Designing a minibinder against a bacterial gamma carbonic anhydrase family protein

Target, a gamma carbonic anhydrase family protein: MLYQVGDKRPSVADHVFIAPSADVIGDVRIANDVSIWFNVTLRGDDHYIEIGEGSNIQDNTAVHVAHNYPTTIGRNVTIGHGAIIHGCIIEDHCLIAMGAIILNGAKIGAGSIIAAGAMVGEGKVIPPNSLVAGVPAKVIKEISQEQRDHLARGVDIYKKNIDLYQTLTPLQS

Starting binder: GEEELLEKAKEAMSFFRSTYRKNPDDTGLLAAVGREYSAYLIIYFLNFPEEVTEEDFELFQRYVV

Structures and outcomes alike are computed rather than measured, with each effect drawn from a comparison of predicted interfaces.

Round 1. Each round modifies the template, the best design so far, which at first is the starting binder. F57->V shrinks a helix 3 side chain that rests on target R153 and I157. Predicted target engagement is greatly reduced. The variant has no reliable bound position, which suggests that this template depends on the ring's broad contact. F57 stays.

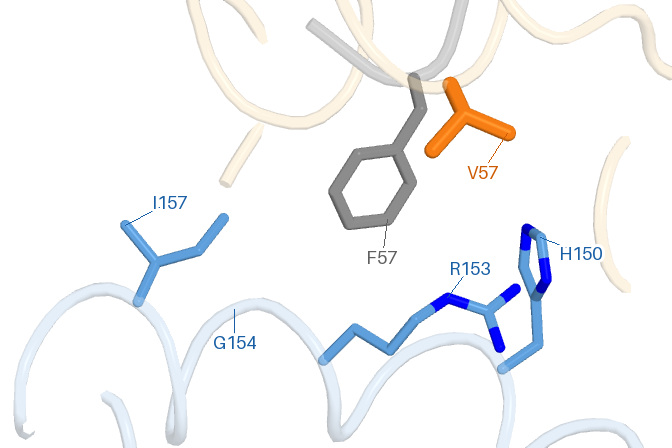
F57->V, with the old side chain in gray, the new in orange, and target H150, R153, G154 and I157 in blue. The close-ups each come from a single predicted structure, whose polar contacts are dashed; the description keeps to bonds found in a majority of the models.

Round 2. I42->M, I43->W and L46->T in helix 2 accompany F57->D. On the target, the two isoleucines together cover I113, A115 and L131, the leucine meets I113, I143, Q147 and L151, and the ring meets R153 and I157. The variant is predicted to be a weaker binder than the template and is dropped. Its placement is uncertain. Polar groups may suit these largely nonpolar contacts poorly, but no single substitution can be blamed.

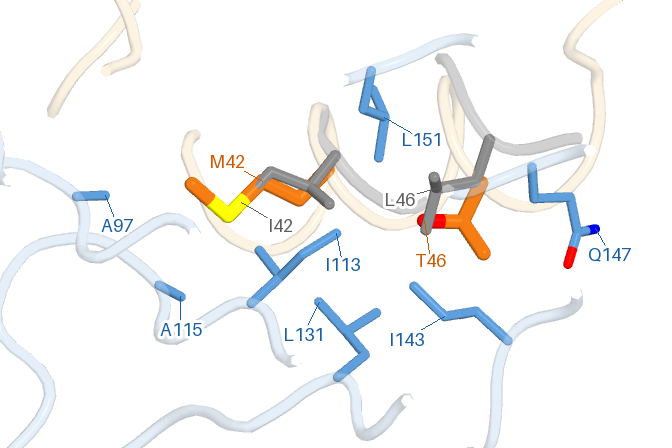
L46->T and I42->M near target I113, A115, L131, I143 and L151.

Round 3. N47->D puts a negative charge in helix 2, where the asparagine only grazes target K141 and Q147. Judged against the template, the modelled hold is firmer. Binder D47 forms a salt bridge with K141 and a hydrogen bond to Q147. Since the two side chains are nearly the same size, the charge probably explains the gain. D47 enters the template.

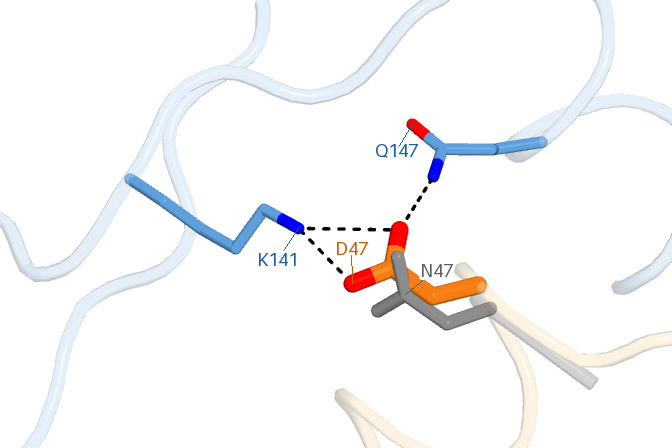
N47->D beside target K141 and Q147.

Round 4. L46->A trims the helix 2 leucine that lies against target I113, I143, Q147 and L151 and makes a backbone hydrogen bond to Q147. Computed engagement is reduced, so L46 stays. Of those four partners the alanine keeps only Q147, and its backbone bonds to target H150 instead. In this template, the methyl group probably leaves nonpolar surface uncovered.

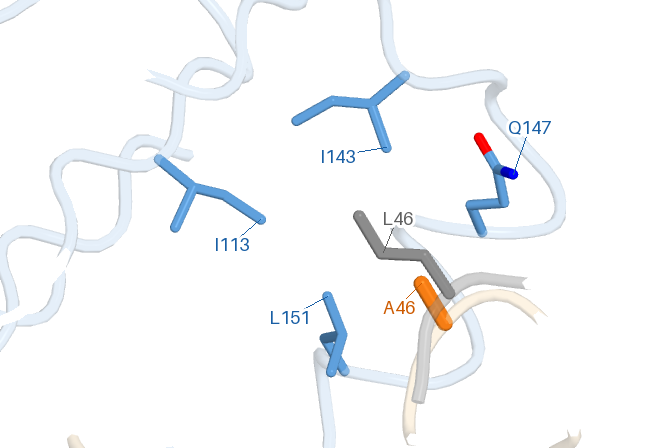
L46->A among target I113, I143, Q147 and L151.

Round 5. L5->M in helix 1 joins E54->Y, F57->G and Q61->K in helix 3. Binder L5 skims target I140 and K141, E54 pairs with target R153, F57 covers target R153 and I157, and Q61 brushes target G154. The variant is the weaker predicted binder and is set aside. M5 contacts target K141, but none of the three new helix 3 residues holds a steady contact, and binder I42 and L46 lose some packing. A loosened helix 3 is a plausible cause, especially as glycine tends to destabilize helices.

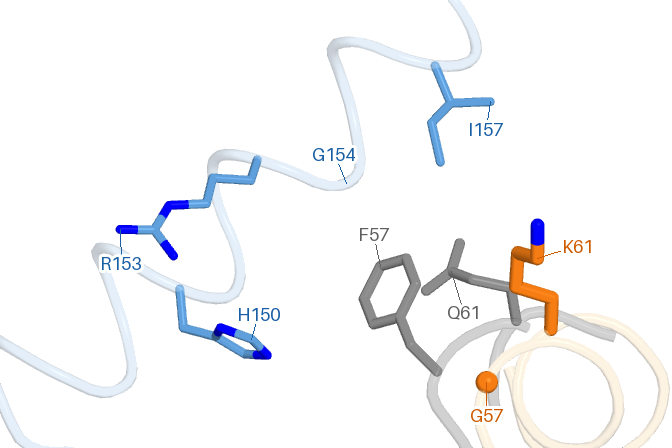
F57->G and Q61->K near target H150, R153, G154 and I157.

Round 6. R35->W and D47->I in helix 2 come with F57->L and F60->W in helix 3. R35 lightly touches target A116, D47 bonds to target K141 and Q147, F57 lies on target R153 and I157, and F60 meets target L151. The predicted hold is far looser, and the template stands. No dependable arrangement emerges. The loss of the charge and the bulk of two tryptophans could both contribute.

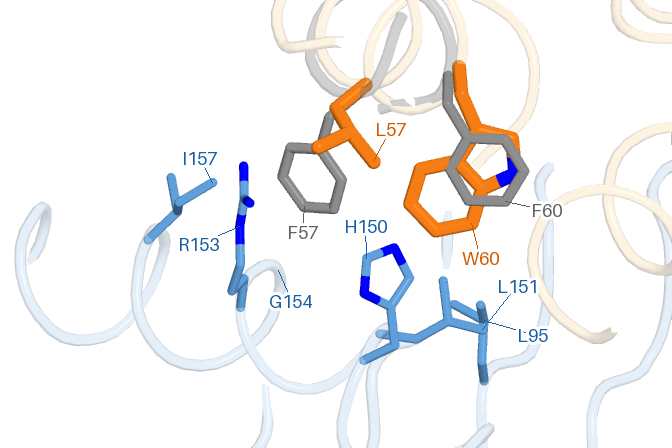
F57->L and F60->W, overlaid on the template's pose, near target L95, L151, R153 and I157.

Round 7. E2->V, A39->S, E54->Y and Q61->N span all three helices. E54 has its salt bridge to target R153, while the others make only glancing contact: E2 with target K141, A39 with target A115, L131 and A133, and Q61 with target G154. Modelled engagement falls sharply, and none is kept. The binder cannot be placed with confidence. Removing two acids near basic target residues may matter, though the effects cannot be separated.

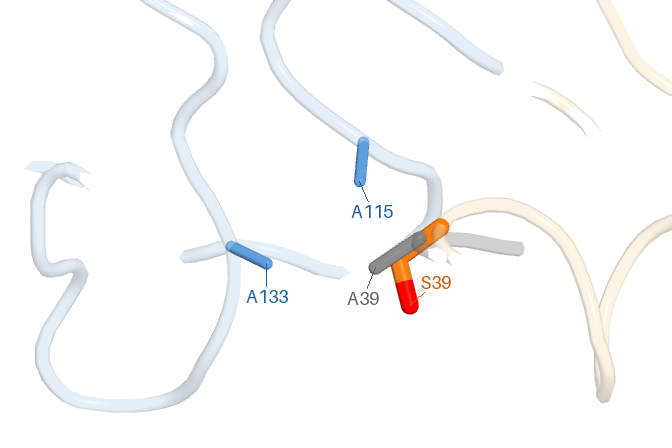
A39->S beside target A115 and A133.

Round 8. A39->V enlarges the helix 2 alanine that just reaches target A115, L131 and A133. The variant is predicted to be neither stronger nor weaker, so A39 stays. The valine settles against L131 and A133, and binder F45 gains target L151, while binder V65 loses target A97. The site apparently has room for a small branched group without rewarding it.

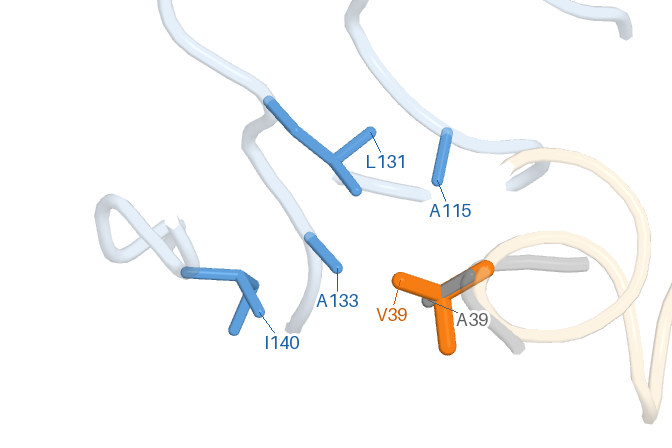
A39->V near target A115, L131, A133 and I140.

Round 9. F57->Y adds a hydroxyl to the ring lying on target R153 and I157. The expected hold is neither firmer nor looser, and F57 remains. The tyrosine keeps R153 and bonds to the backbone of target G154, but gives up I157. The hydrogen bond may simply offset the lost packing.

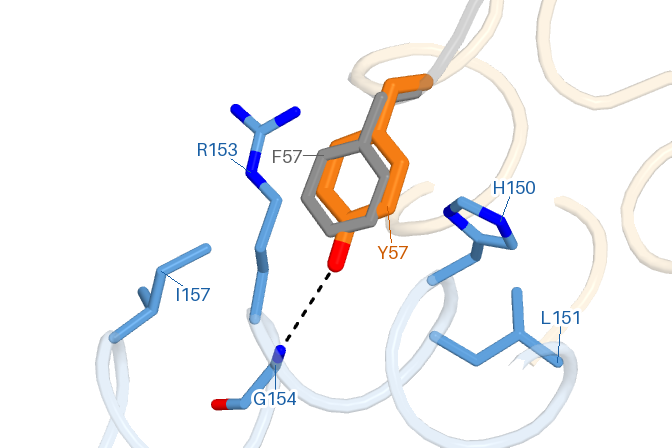
F57->Y near target H150, L151, R153, G154 and I157.

Round 10. F57->E replaces the same ring, on target R153 and I157, with an acid. Predicted engagement is reduced, and the template is unchanged. Binder E57 forms a salt bridge with R153, but binder E54 loses its own, and the I157 contact disappears. The new acid seems to take over an existing pairing at the cost of nonpolar contact.

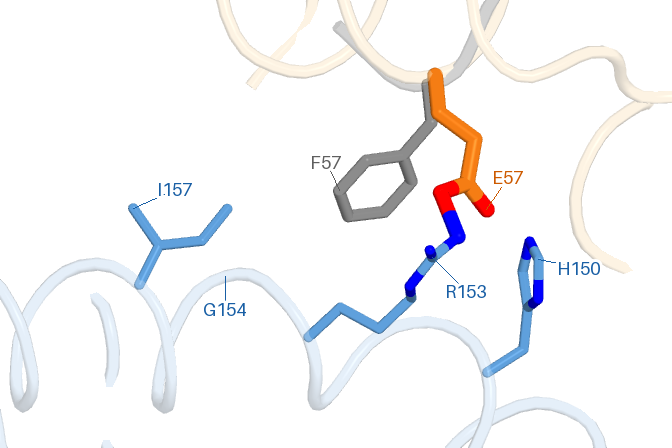
F57->E near target H150, R153, G154 and I157.

Round 11. R35->I places a branched nonpolar residue in helix 2, where arginine grazes target A116. The variant is computed to be the weaker binder, so R35 stays. The isoleucine touches A116 just as lightly. Binder V64 and V65 gain backbone hydrogen bonds to target M98 and H81 respectively, while V65 loses target A97. These contacts do not explain the decline.

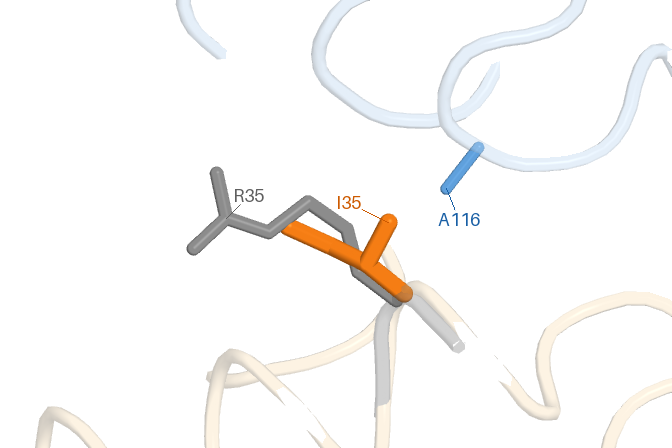
R35->I beside target A116.

Round 12. I43->F in helix 2 is combined with E54->D, F57->V and Y63->F in helix 3. I43 rests on target L131, E54 pairs with target R153, F57 covers target R153 and I157, and Y63 skims target M98. The modelled hold is much looser, and the variant is discarded. Its position on the target is unresolved. F57->V alone was similarly costly in round 1, but the other three may contribute.

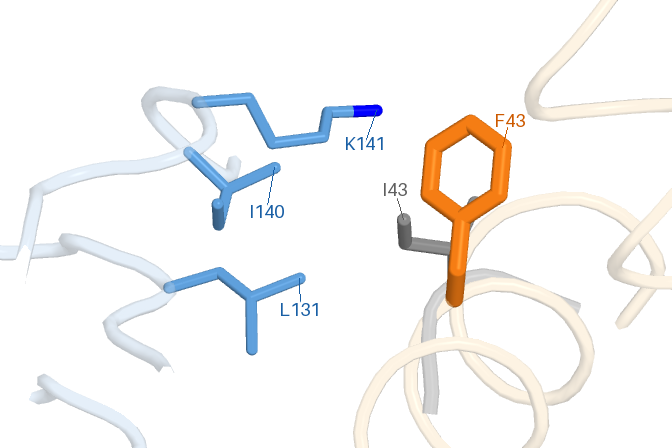
I43->F near target L131, I140 and K141.

Round 13. V64->L lengthens a helix 3 residue in faint contact with target A97, M98 and A116. Expected engagement is reduced, so V64 stays. Binder L64 and V65 gain backbone hydrogen bonds to target M98 and H81, and binder F45 and F60 add packing, while V65 loses target A97. The contacts give no clear reason, a reminder that more of them need not mean a better design.

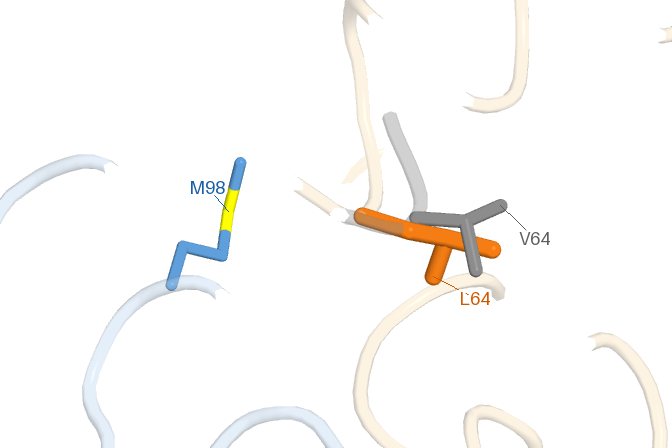
V64->L beside target M98.

Round 14. S38->Y and L46->R in helix 2 come with V52->T in a loop and Y63->L in helix 3. S38 bonds to the backbone of target A116, and L46 sits among target I113, I143, Q147 and L151. V52 has no steady partner, and Y63 brushes target M98. The variant is predicted to be a far weaker binder and is dropped. With no trustworthy complex to inspect, crowding at A116 and a charge in a nonpolar patch remain only possibilities.

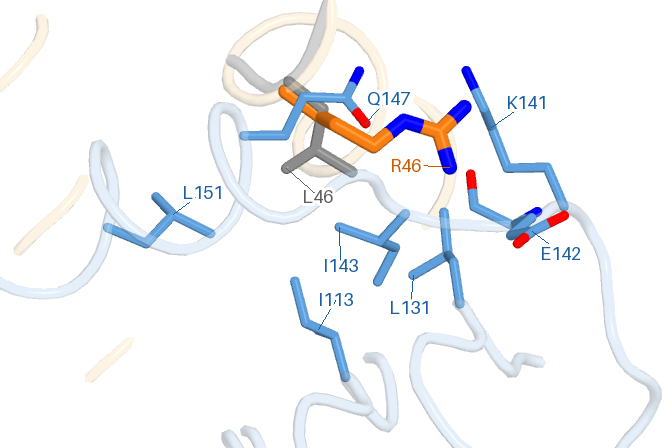
L46->R, overlaid on the template's pose, near target I113, L131, I143, Q147 and L151.

Round 15. S38->Q, I42->L and L46->T alter helix 2, and V65->W alters the C-terminus. The three helix residues together cover target I113, A115, A116, L131, I143, Q147 and L151. V65 touches target L95 and A97 and bonds backbone to backbone with target M98. The computed hold is far looser, and the template stands. The binder finds no convincing position, perhaps because several close fits are disturbed at once.

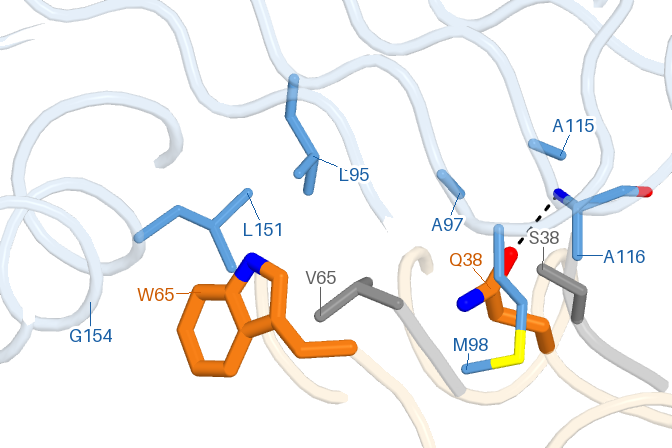
V65->W and S38->Q near target L95, A97, M98, A115 and A116.

Round 16. A31->K extends a helix 2 residue that has no lasting target contact. Predicted engagement is improved. The lysine lies against target M98, and binder R35, S38 and F45 gain packing on target A116, A115 and L151 respectively, though V65 loses target A97. No salt bridge appears, so the benefit may come from the reach of lysine's hydrocarbon chain. K31 joins D47 in the template.

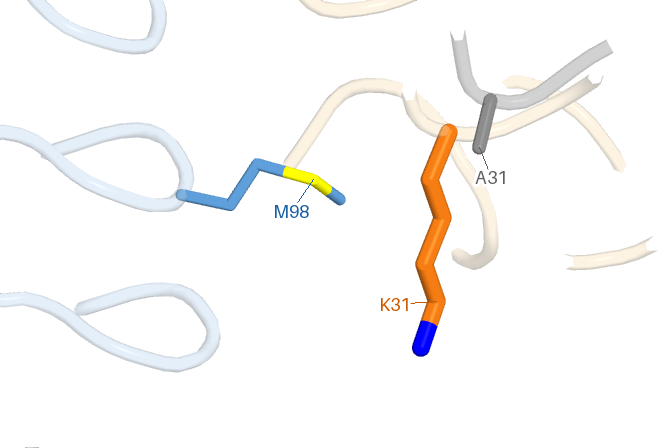
A31->K beside target M98.

Round 17. A39->V, F45->L and L46->A in helix 2 accompany F57->V in helix 3. A39 grazes target A115, L131 and A133, and F45 meets target L151. L46 contacts target I113, I143, Q147 and L151, and F57 covers target R153, G154 and I157. The variant is predicted to be a far stronger binder and becomes the template. L45 spans target H150 and L151, V57 meets target H150 and R153, A46 keeps target I143, and V39 touches only lightly. Binder I42 also reaches target L151, and the backbone of binder P49 bonds to target H150. Singly, in earlier templates, A39->V was neutral while L46->A and F57->V were harmful. Together, the smaller side chains may let the helices settle differently against the target.

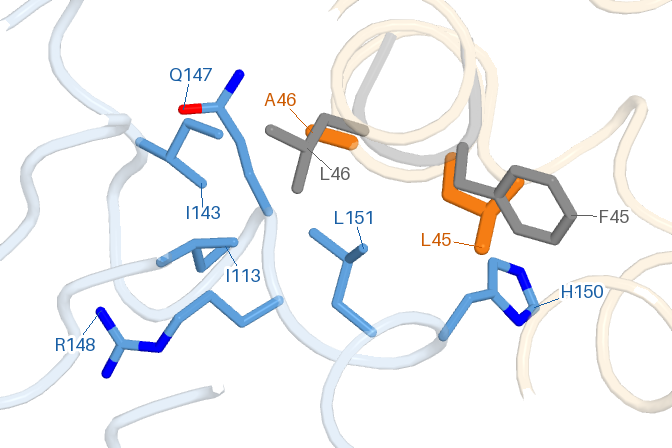
L46->A and F45->L near target I113, I143, Q147, H150 and L151.

Round 18. L45->F restores the helix 2 ring where leucine contacts target H150 and L151. Judged against the template, the modelled hold is far looser, so L45 stays. The ring keeps only L151. Also lost are binder A46's contact with target I143, P49's hydrogen bond to target H150 and E2's salt bridge to target K141. This reversal isolates leucine as important in this background, probably because it permits a fit that the larger ring prevents. It does not show that F45->L would suffice alone.

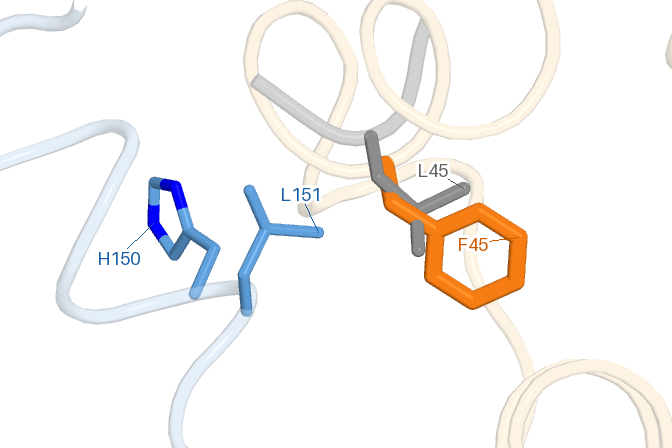
L45->F beside target H150 and L151.

The best design comes from round 17. It carries A31->K, A39->V, F45->L, L46->A, N47->D and F57->V, has a confidently modelled interface, and is predicted to bind far better than the start.

Final binder: GEEELLEKAKEAMSFFRSTYRKNPDDTGLLKAVGREYSVYLIIYLADFPEEVTEEDVELFQRYVV

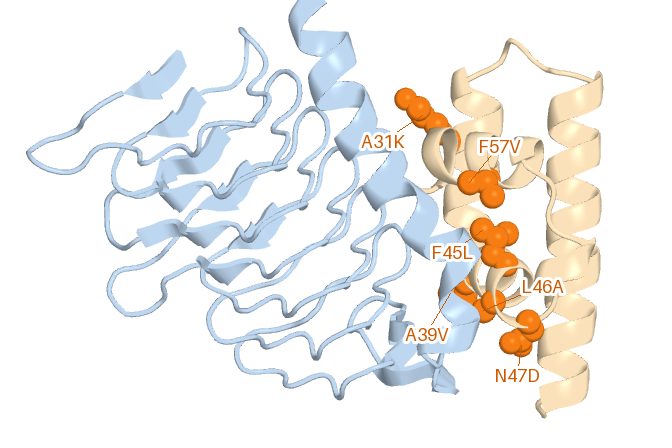
The final complex, with the target in pale blue, the binder in pale orange, and side chains that differ from the start as orange spheres.

The predictions favor a closely fitted nonpolar face on binder helix 2. I42 and I43 together cover target I113, A115, L131 and L151, and the small S38 bonds to the backbone of target A116, although none of these was varied alone. Leucine at binder position 45, against target H150 and L151, is strongly preferred to phenylalanine when positions 46 and 57 are small. With F45, the predictions instead favor leucine at 46 and an aromatic ring at 57, so these positions are best chosen together.

Around this core, they favor an acid at binder position 47 facing target K141 and a lysine at 31 reaching target M98. The best design also pairs E2 with target K141 and E54 with target R153, rests F60 on target L95 and L151, and ties its C-terminal backbone to target H81 and M98. The predictions disfavor a second acid competing for target R153, isoleucine at binder position 35, leucine at 64, and shrinking 46 or 57 in isolation. Bulky residues at 38 and polar ones at 46 also look unfavorable, though that evidence comes only from combined substitutions.